Side-chain replacements in a minibinder against a Bacillaceae tail protein

Target, a Bacillaceae tail protein or one domain of it: MSKTIGEAYNEIINKVIEILNAERVEGGKLEGVKRIIRGDRTKGVIKPPVIWVYQDQITSEEITSRKERKTLPLILVAVYQSNDPEKGHINSTDLVDKALNIVLKDRQLGGFSYIYDIKSGPFEPSSPLFADESGVYGAGATVNILFDIIRD

Starting binder, 64 residues: PKSRIKQAIAEPKFRVIVYQKDPNNEEDIEKVKKAAEYYSKRSGIPYEELMEVAEEVFKEKEEQ

The site centered on a largely hydrophobic face of target strands, including W52, Y54, I75, V77 and V136 to A141. Binder helix 1 lay across this face, helix 2 met target L129, F130 and D132, and helix 3 reached the target loop around K43. All structures and binding outcomes here were predicted, and none was measured. Each mutant was made from and compared with the incumbent, the best design up to that point. Residues belong to the binder unless labeled as the target's.

1. A8H+R15H altered helix 1, where A8 rested on target Y54 and I75 and R15 grazed target W52. The mutant was predicted to bind worse. H8 kept the same partners and H15 met target I46, while Y38 lost its packing against target F130. Neither histidine could be singled out as the cause.

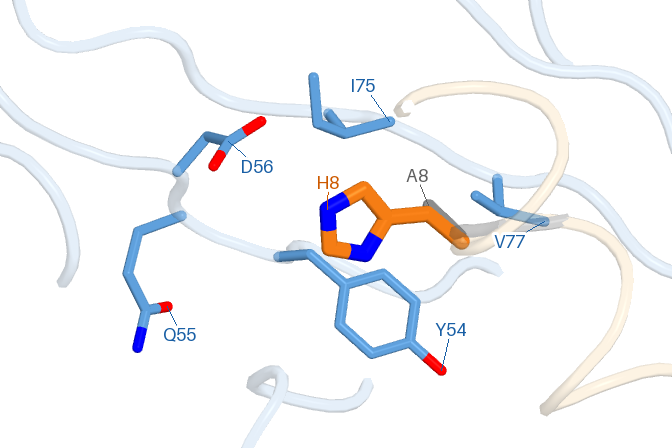
A8H beside target Y54, I75 and V77, with the old side chain gray, the new one orange and target residues blue. Dashes in these pictures mark polar contacts in a single prediction; the description keeps to bonds found in a majority of the models.

2. In A8S+E11L+Y19R, all on helix 1, A8 had contacted target Y54 and I75, E11 had brushed target Y54, and Y19 had lain against target V45. Computed binding went down. S8 and L11 behaved much like their predecessors, but R19 scarcely reached the valine, suggesting that a flexible, charged chain covered it less well than a ring.

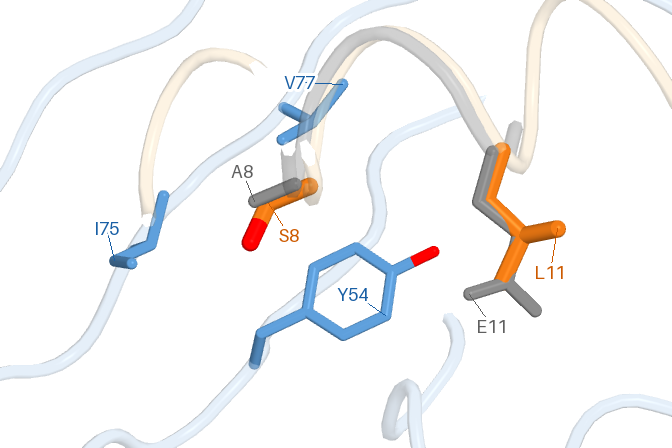
A8S and E11L near target Y54, I75 and V77.

3. A8Q+P12E+Y19H replaced the alanine on target Y54 and I75, the helix 1 proline on target W52, Y54 and V77, and the tyrosine on target V45. Predicted binding was about unchanged. Q8 retained both partners, E12 gave up target Y54 but hydrogen-bonded to target W52, and H19 covered target V45 and I46. Histidine may have preserved the useful flat shape at position 19.

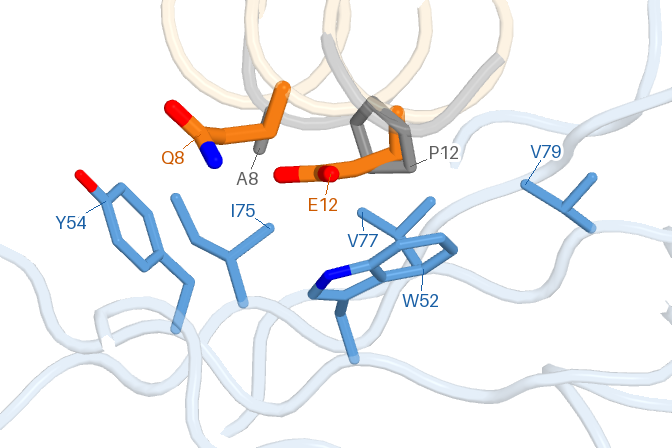
P12E and A8Q with target W52, Y54, I75 and V77.

4. I5N+Q20M changed both ends of helix 1. I5 sat among target I75, F123, E124, G140 and A141, whereas Q20 only skirted target Q81, S134 and V136. The pair was computed to be strongly unfavorable, and the binder could not be placed reliably. Putting a polar amide into the enclosed position 5 was the likelier cause, although it was not tested alone.

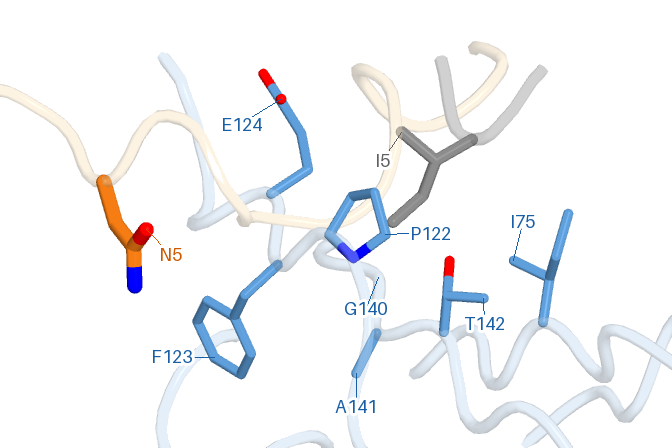
I5N, laid onto the earlier design's pose, among target I75, F123, E124, G140 and A141.

5. A8R+Y39N exchanged A8, against target Y54 and I75, and Y39 of helix 2, which packed against target F130 and hydrogen-bonded to target D132. Computed binding stayed about level. R8 added a hydrogen bond to the backbone of target Q55, and N39 kept the bond to the aspartate but lost the ring contact. K13 left target Y137 and G138 for a salt bridge with target D132. Gains and losses may have canceled.

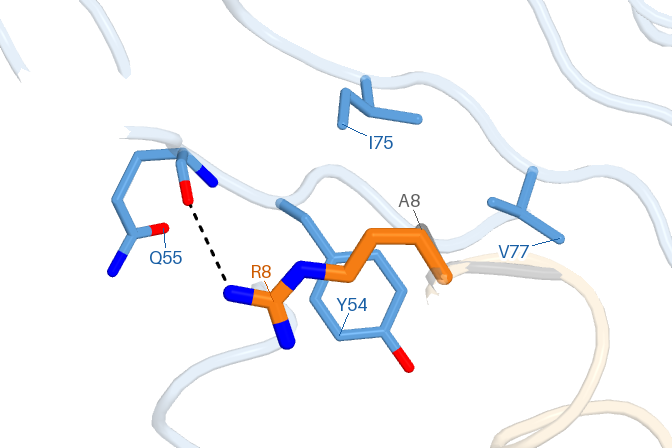
A8R next to target Y54, Q55 and I75.

6. P12E+Y19E put acids in place of the proline on target W52, Y54 and V77 and the tyrosine on target V45. This mutant was predicted to bind worse. E12 hydrogen-bonded to both aromatic residues but left target V77, while E19 still touched target V45. Since mutant 3 had tolerated P12E, a charge beside the nonpolar valine was the more plausible liability.

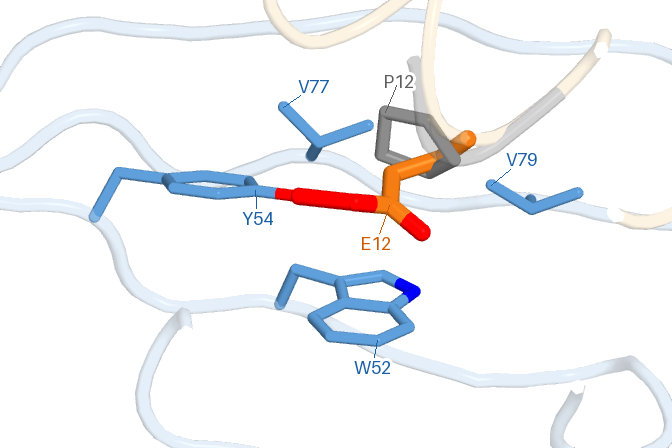
P12E with target W52, Y54 and V77.

7. Y19R+E56D involved the tyrosine on target V45 and a helix 3 glutamate that just reached target T42. The combination was computed to be unfavorable. R19 stayed on the valine, D56 had no lasting partner, and E60 lost target K43. Contact with the valine was apparently not enough when the side chain making it was charged.

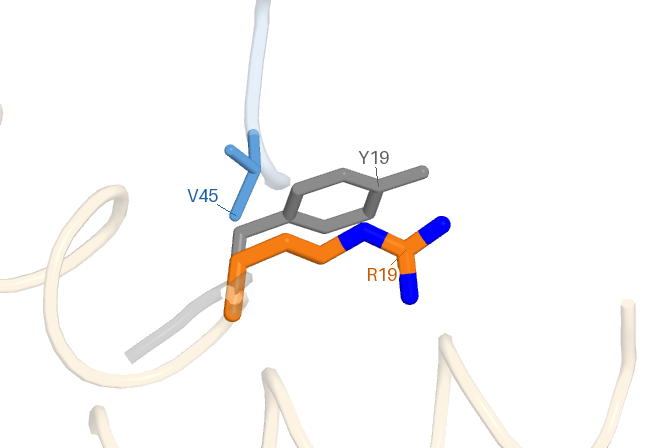
Y19R beside target V45.

8. K13M+Y38N replaced K13, which lay in mid helix 1 over target V136, Y137 and G138, and Y38 of helix 2, which packed against target F130 and hydrogen-bonded to the backbone of target L129. Computed binding went up, and this mutant became the incumbent. M13 kept the lysine's partners and added target F130, which A10 now also touched, while N38 made only glancing contact. Methionine probably suited this hydrophobic patch by offering similar reach without charge, though the two replacements were not separated.

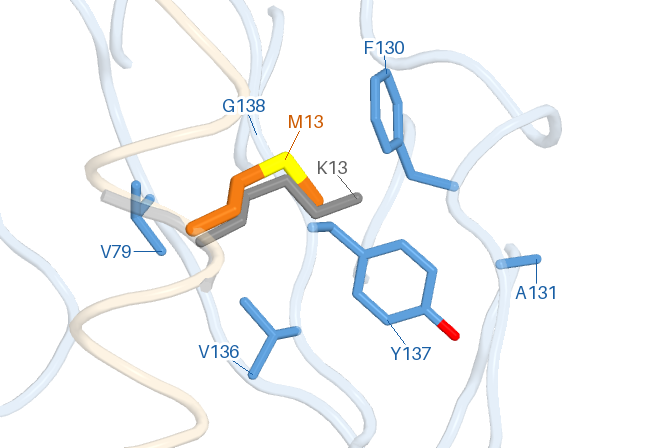
K13M among target F130, V136, Y137 and G138.

9. I9L+M13I+R15Y lay entirely in helix 1. I9 covered target V77, E124 and G138 to G140, M13 spanned target F130 and V136 to G138, and R15 leaned on target T42 and W52. The mutant was predicted to bind far worse. L9 lost target G140, I13 lost target F130 and Y137, and Y15 shifted to target R41, I46 and the T42 backbone. The central positions seemed to need particular shapes as well as hydrophobicity.

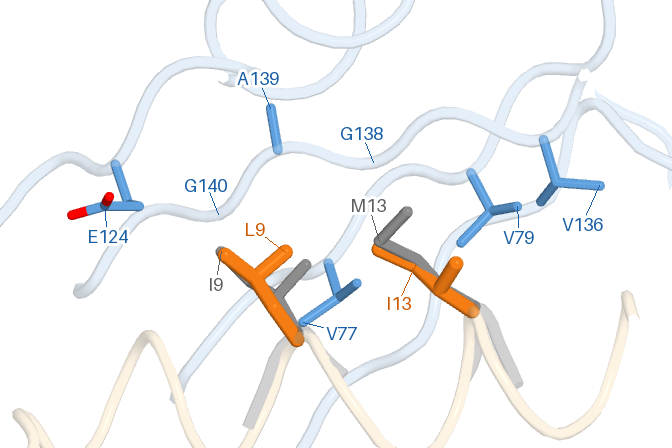
I9L and M13I over target V77, E124, V136 and G138 to G140.

10. I17R+Q20F+Q64S changed I17 of helix 1, on target S134 and V136, along with Q20 and the terminal Q64, which hydrogen-bonded to target Q81 and the target G44 backbone, respectively. Computed binding fell. R17 left target V136 and formed a salt bridge with target D132, F20 packed against target P48, Q81 and V136, and S64 had no stable contact. The new interactions apparently did not repay the lost hydrogen bonds and isoleucine packing.

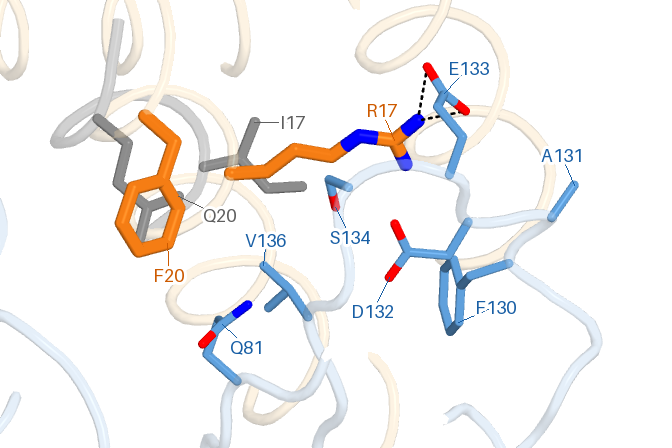
I17R and Q20F near target Q81, D132, S134 and V136.

11. I9N+A10I+R42H altered I9, over target V77, E124 and G138 to G140, and two residues touching target F130: A10, and R42 of helix 2, which also bonded to the target L129 backbone. The set was computed to be highly unfavorable. I10 and H42 preserved their contacts, but N9 retained only target V77. This pointed to the loss of nonpolar cover on the glycine-rich strand.

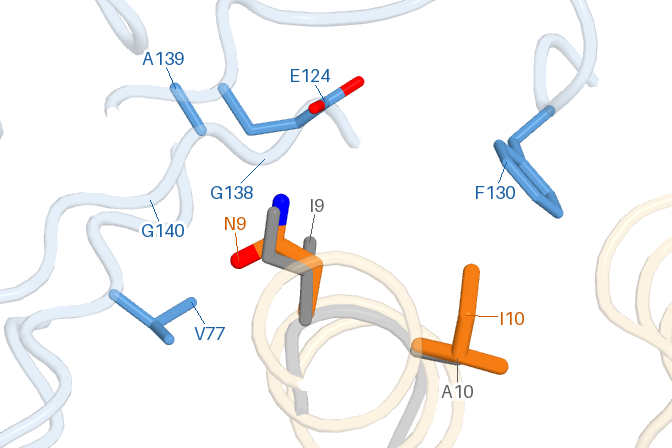
I9N and A10I with target V77, F130 and G138 to G140.

12. In P12V+M13Q+S43M, P12 had rested on target W52, Y54 and V77, M13 on target F130 and V136 to G138, and S43 of helix 2 lightly on target F130. The mutant was predicted to bind about as well as the incumbent. V12 lost target Y54, Q13 hydrogen-bonded to the backbone of target F130 and G138, and M43 packed against target L129 and F130. Glutamine, uncharged and of similar length, may have been an adequate substitute for methionine.

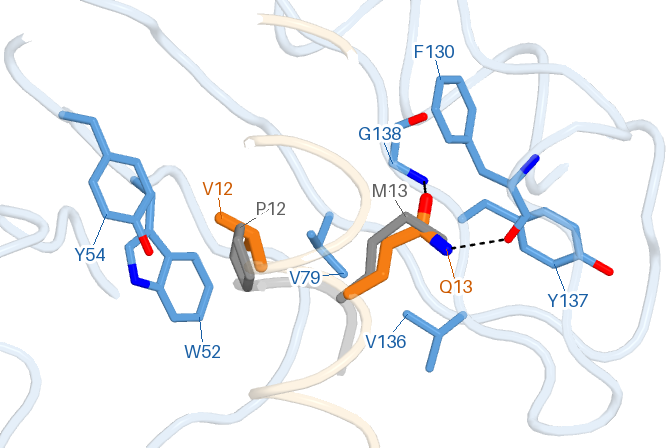
M13Q and P12V with target W52, Y54, F130, V136 and G138.

13. Y19R+N38R replaced the tyrosine that now covered target V45 and I46 and the asparagine at the edge of target L129 and F130. Computed binding dropped. R38 made a salt bridge with target D132, but R19 largely withdrew, and V16 lost target W52 and V79. The result strengthened the inference that charge was poorly suited to position 19.

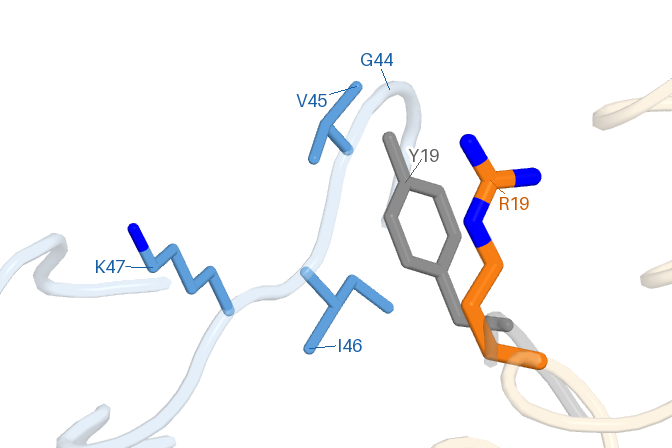
Y19R by target V45 and I46.

14. I9L+E60D combined conservative replacements of I9, on target V77, E124 and G138 to G140, and E60 of helix 3, on target K43. They were computed to be unfavorable. D60 hydrogen-bonded to the target G44 backbone, while L9 lost both glycines. Isoleucine, which branches nearer the backbone, probably fitted this flat surface more closely.

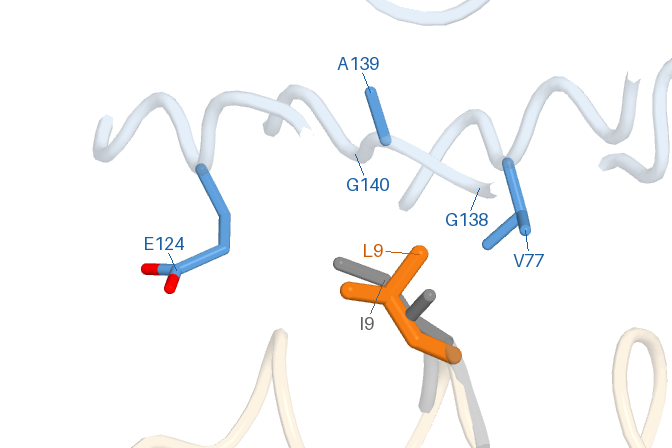
I9L over target V77, E124 and G138 to G140.

15. I5L+E60D changed I5, against target I75, E124, G140 and A141, and again E60, against target K43. The mutant was predicted to bind better and became the incumbent. L5 traded target I75 for P122 and F123, D60 stayed on target K43, and E63 formed a salt bridge with that lysine. Because mutant 14 shared E60D, the difference between them lay in which isoleucine became leucine. The pocket at position 5 seemed to accommodate the more distant branching that position 9 did not.

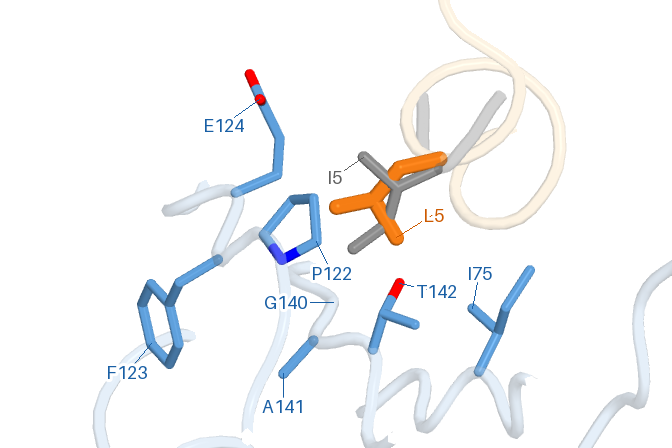
I5L among target I75, P122, F123, E124, G140 and A141.

16. K6A+V16A shortened two helix 1 residues, K6 on target E124 and V16 amid target P48, W52, V79 and V136. Computed binding went down. A6 no longer made steady contact, and A16 lost target W52 and V79. Either an underfilled hydrophobic hollow or removal of the positive charge near the glutamate could have been responsible.

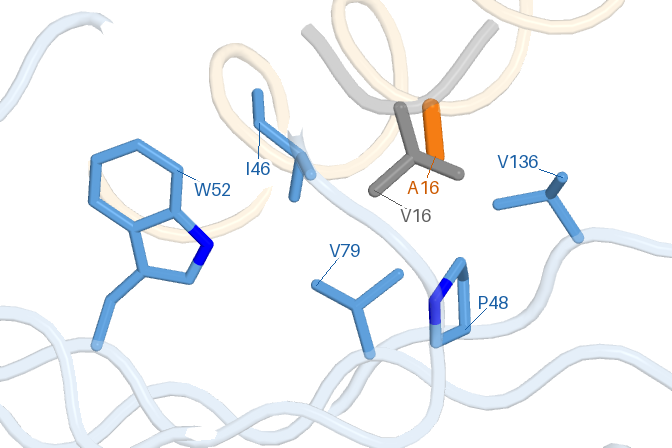
V16A with target P48, W52, V79 and V136.

17. P12S+V18A+R42G replaced P12, on target W52, Y54 and V77; V18, a helix 1 residue with no regular target contact; and R42, which lay on target L129 and F130 and bonded to the former's backbone. The combination was computed to be favorable and was carried forward. S12 hydrogen-bonded to target Y54 while still touching target W52 and V77, A18 remained off the interface, and G42 only brushed target F130. A small hydroxyl group and relief from a mid-helix proline may have helped, but no replacement was isolated.

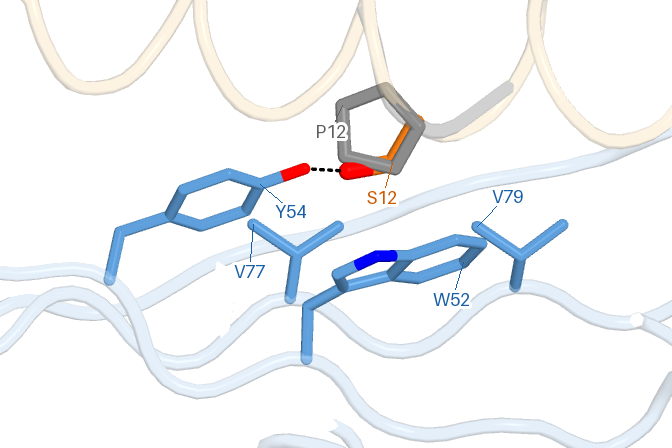
P12S beside target W52, Y54 and V77.

18. R15W+Y39L exchanged R15, against target T42 and W52, and Y39, against target F130. The pair was computed to be roughly neutral, and the incumbent was kept. W15 added target I46 and L39 held target F130, although A10 lost it. A larger ring at this edge of the site brought no evident net benefit.

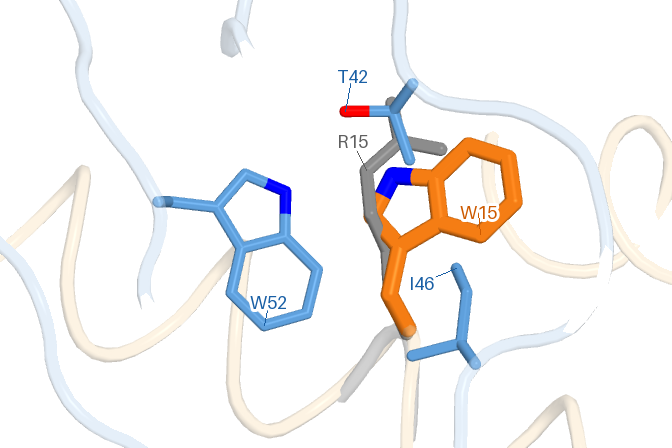
R15W with target T42, I46 and W52.

19. A35S+Y39L altered helix 2, where A35 had no persistent target partner and Y39 touched target F130. Computed binding hardly moved, and the incumbent stood. S35 hydrogen-bonded to target D132 and L39 kept its packing, while D60 and Q64 lost contacts with target G44. The new bond, probably exposed to water, may have been worth little.

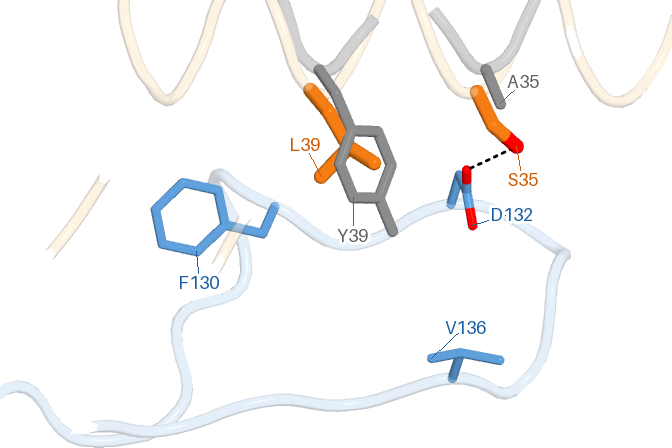
Y39L and A35S near target F130 and D132.

The best design was mutant 17, carrying I5L+P12S+K13M+V18A+Y38N+R42G+E60D. It had a confidently modeled interface and was predicted to bind far better than the starting design.

Final binder: PKSRLKQAIAESMFRVIAYQKDPNNEEDIEKVKKAAENYSKGSGIPYEELMEVAEEVFKDKEEQ

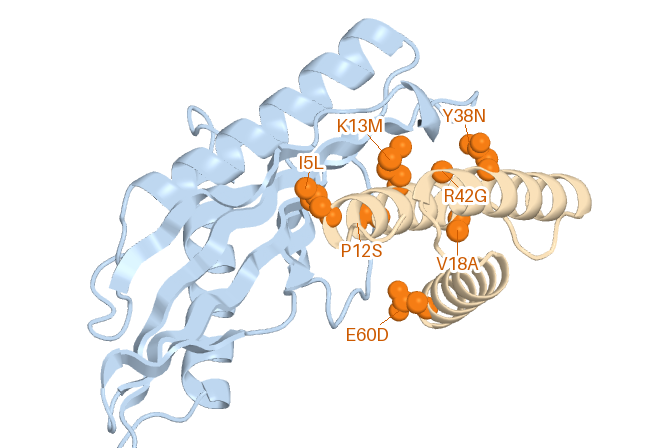
The whole final complex, with the target pale blue, the binder pale orange and side chains that differ from the start as orange spheres.

The predictions favored an interface carried by one face of helix 1, although every preference was inferred from combined replacements. They favored leucine at position 5, against target P122, E124, G140 and A141, and isoleucine at 9, over target V77 and G138 to G140. Position 13 suited a long, uncharged side chain near target F130 and V136, preferably methionine. The best design used serine at 12 to bond with target Y54, and retained V16 and I17 on the hydrophobic surface around target V136, K6 beside target E124, and Q20 bonded to target Q81. Position 19 suited a ring, tyrosine or histidine, against target V45 and I46.

Positions 8, 15 and 39 accepted some quite different side chains, and the large residues at 38 and 42 appeared dispensable. The predictions argued against asparagine at 5 or 9, leucine at 9, arginine or glutamate at 19, and trimming K6 and V16 together. New salt bridges or hydrogen bonds to target D132 never accompanied a gain in computed binding, so close nonpolar packing on the target strands appeared to deserve priority.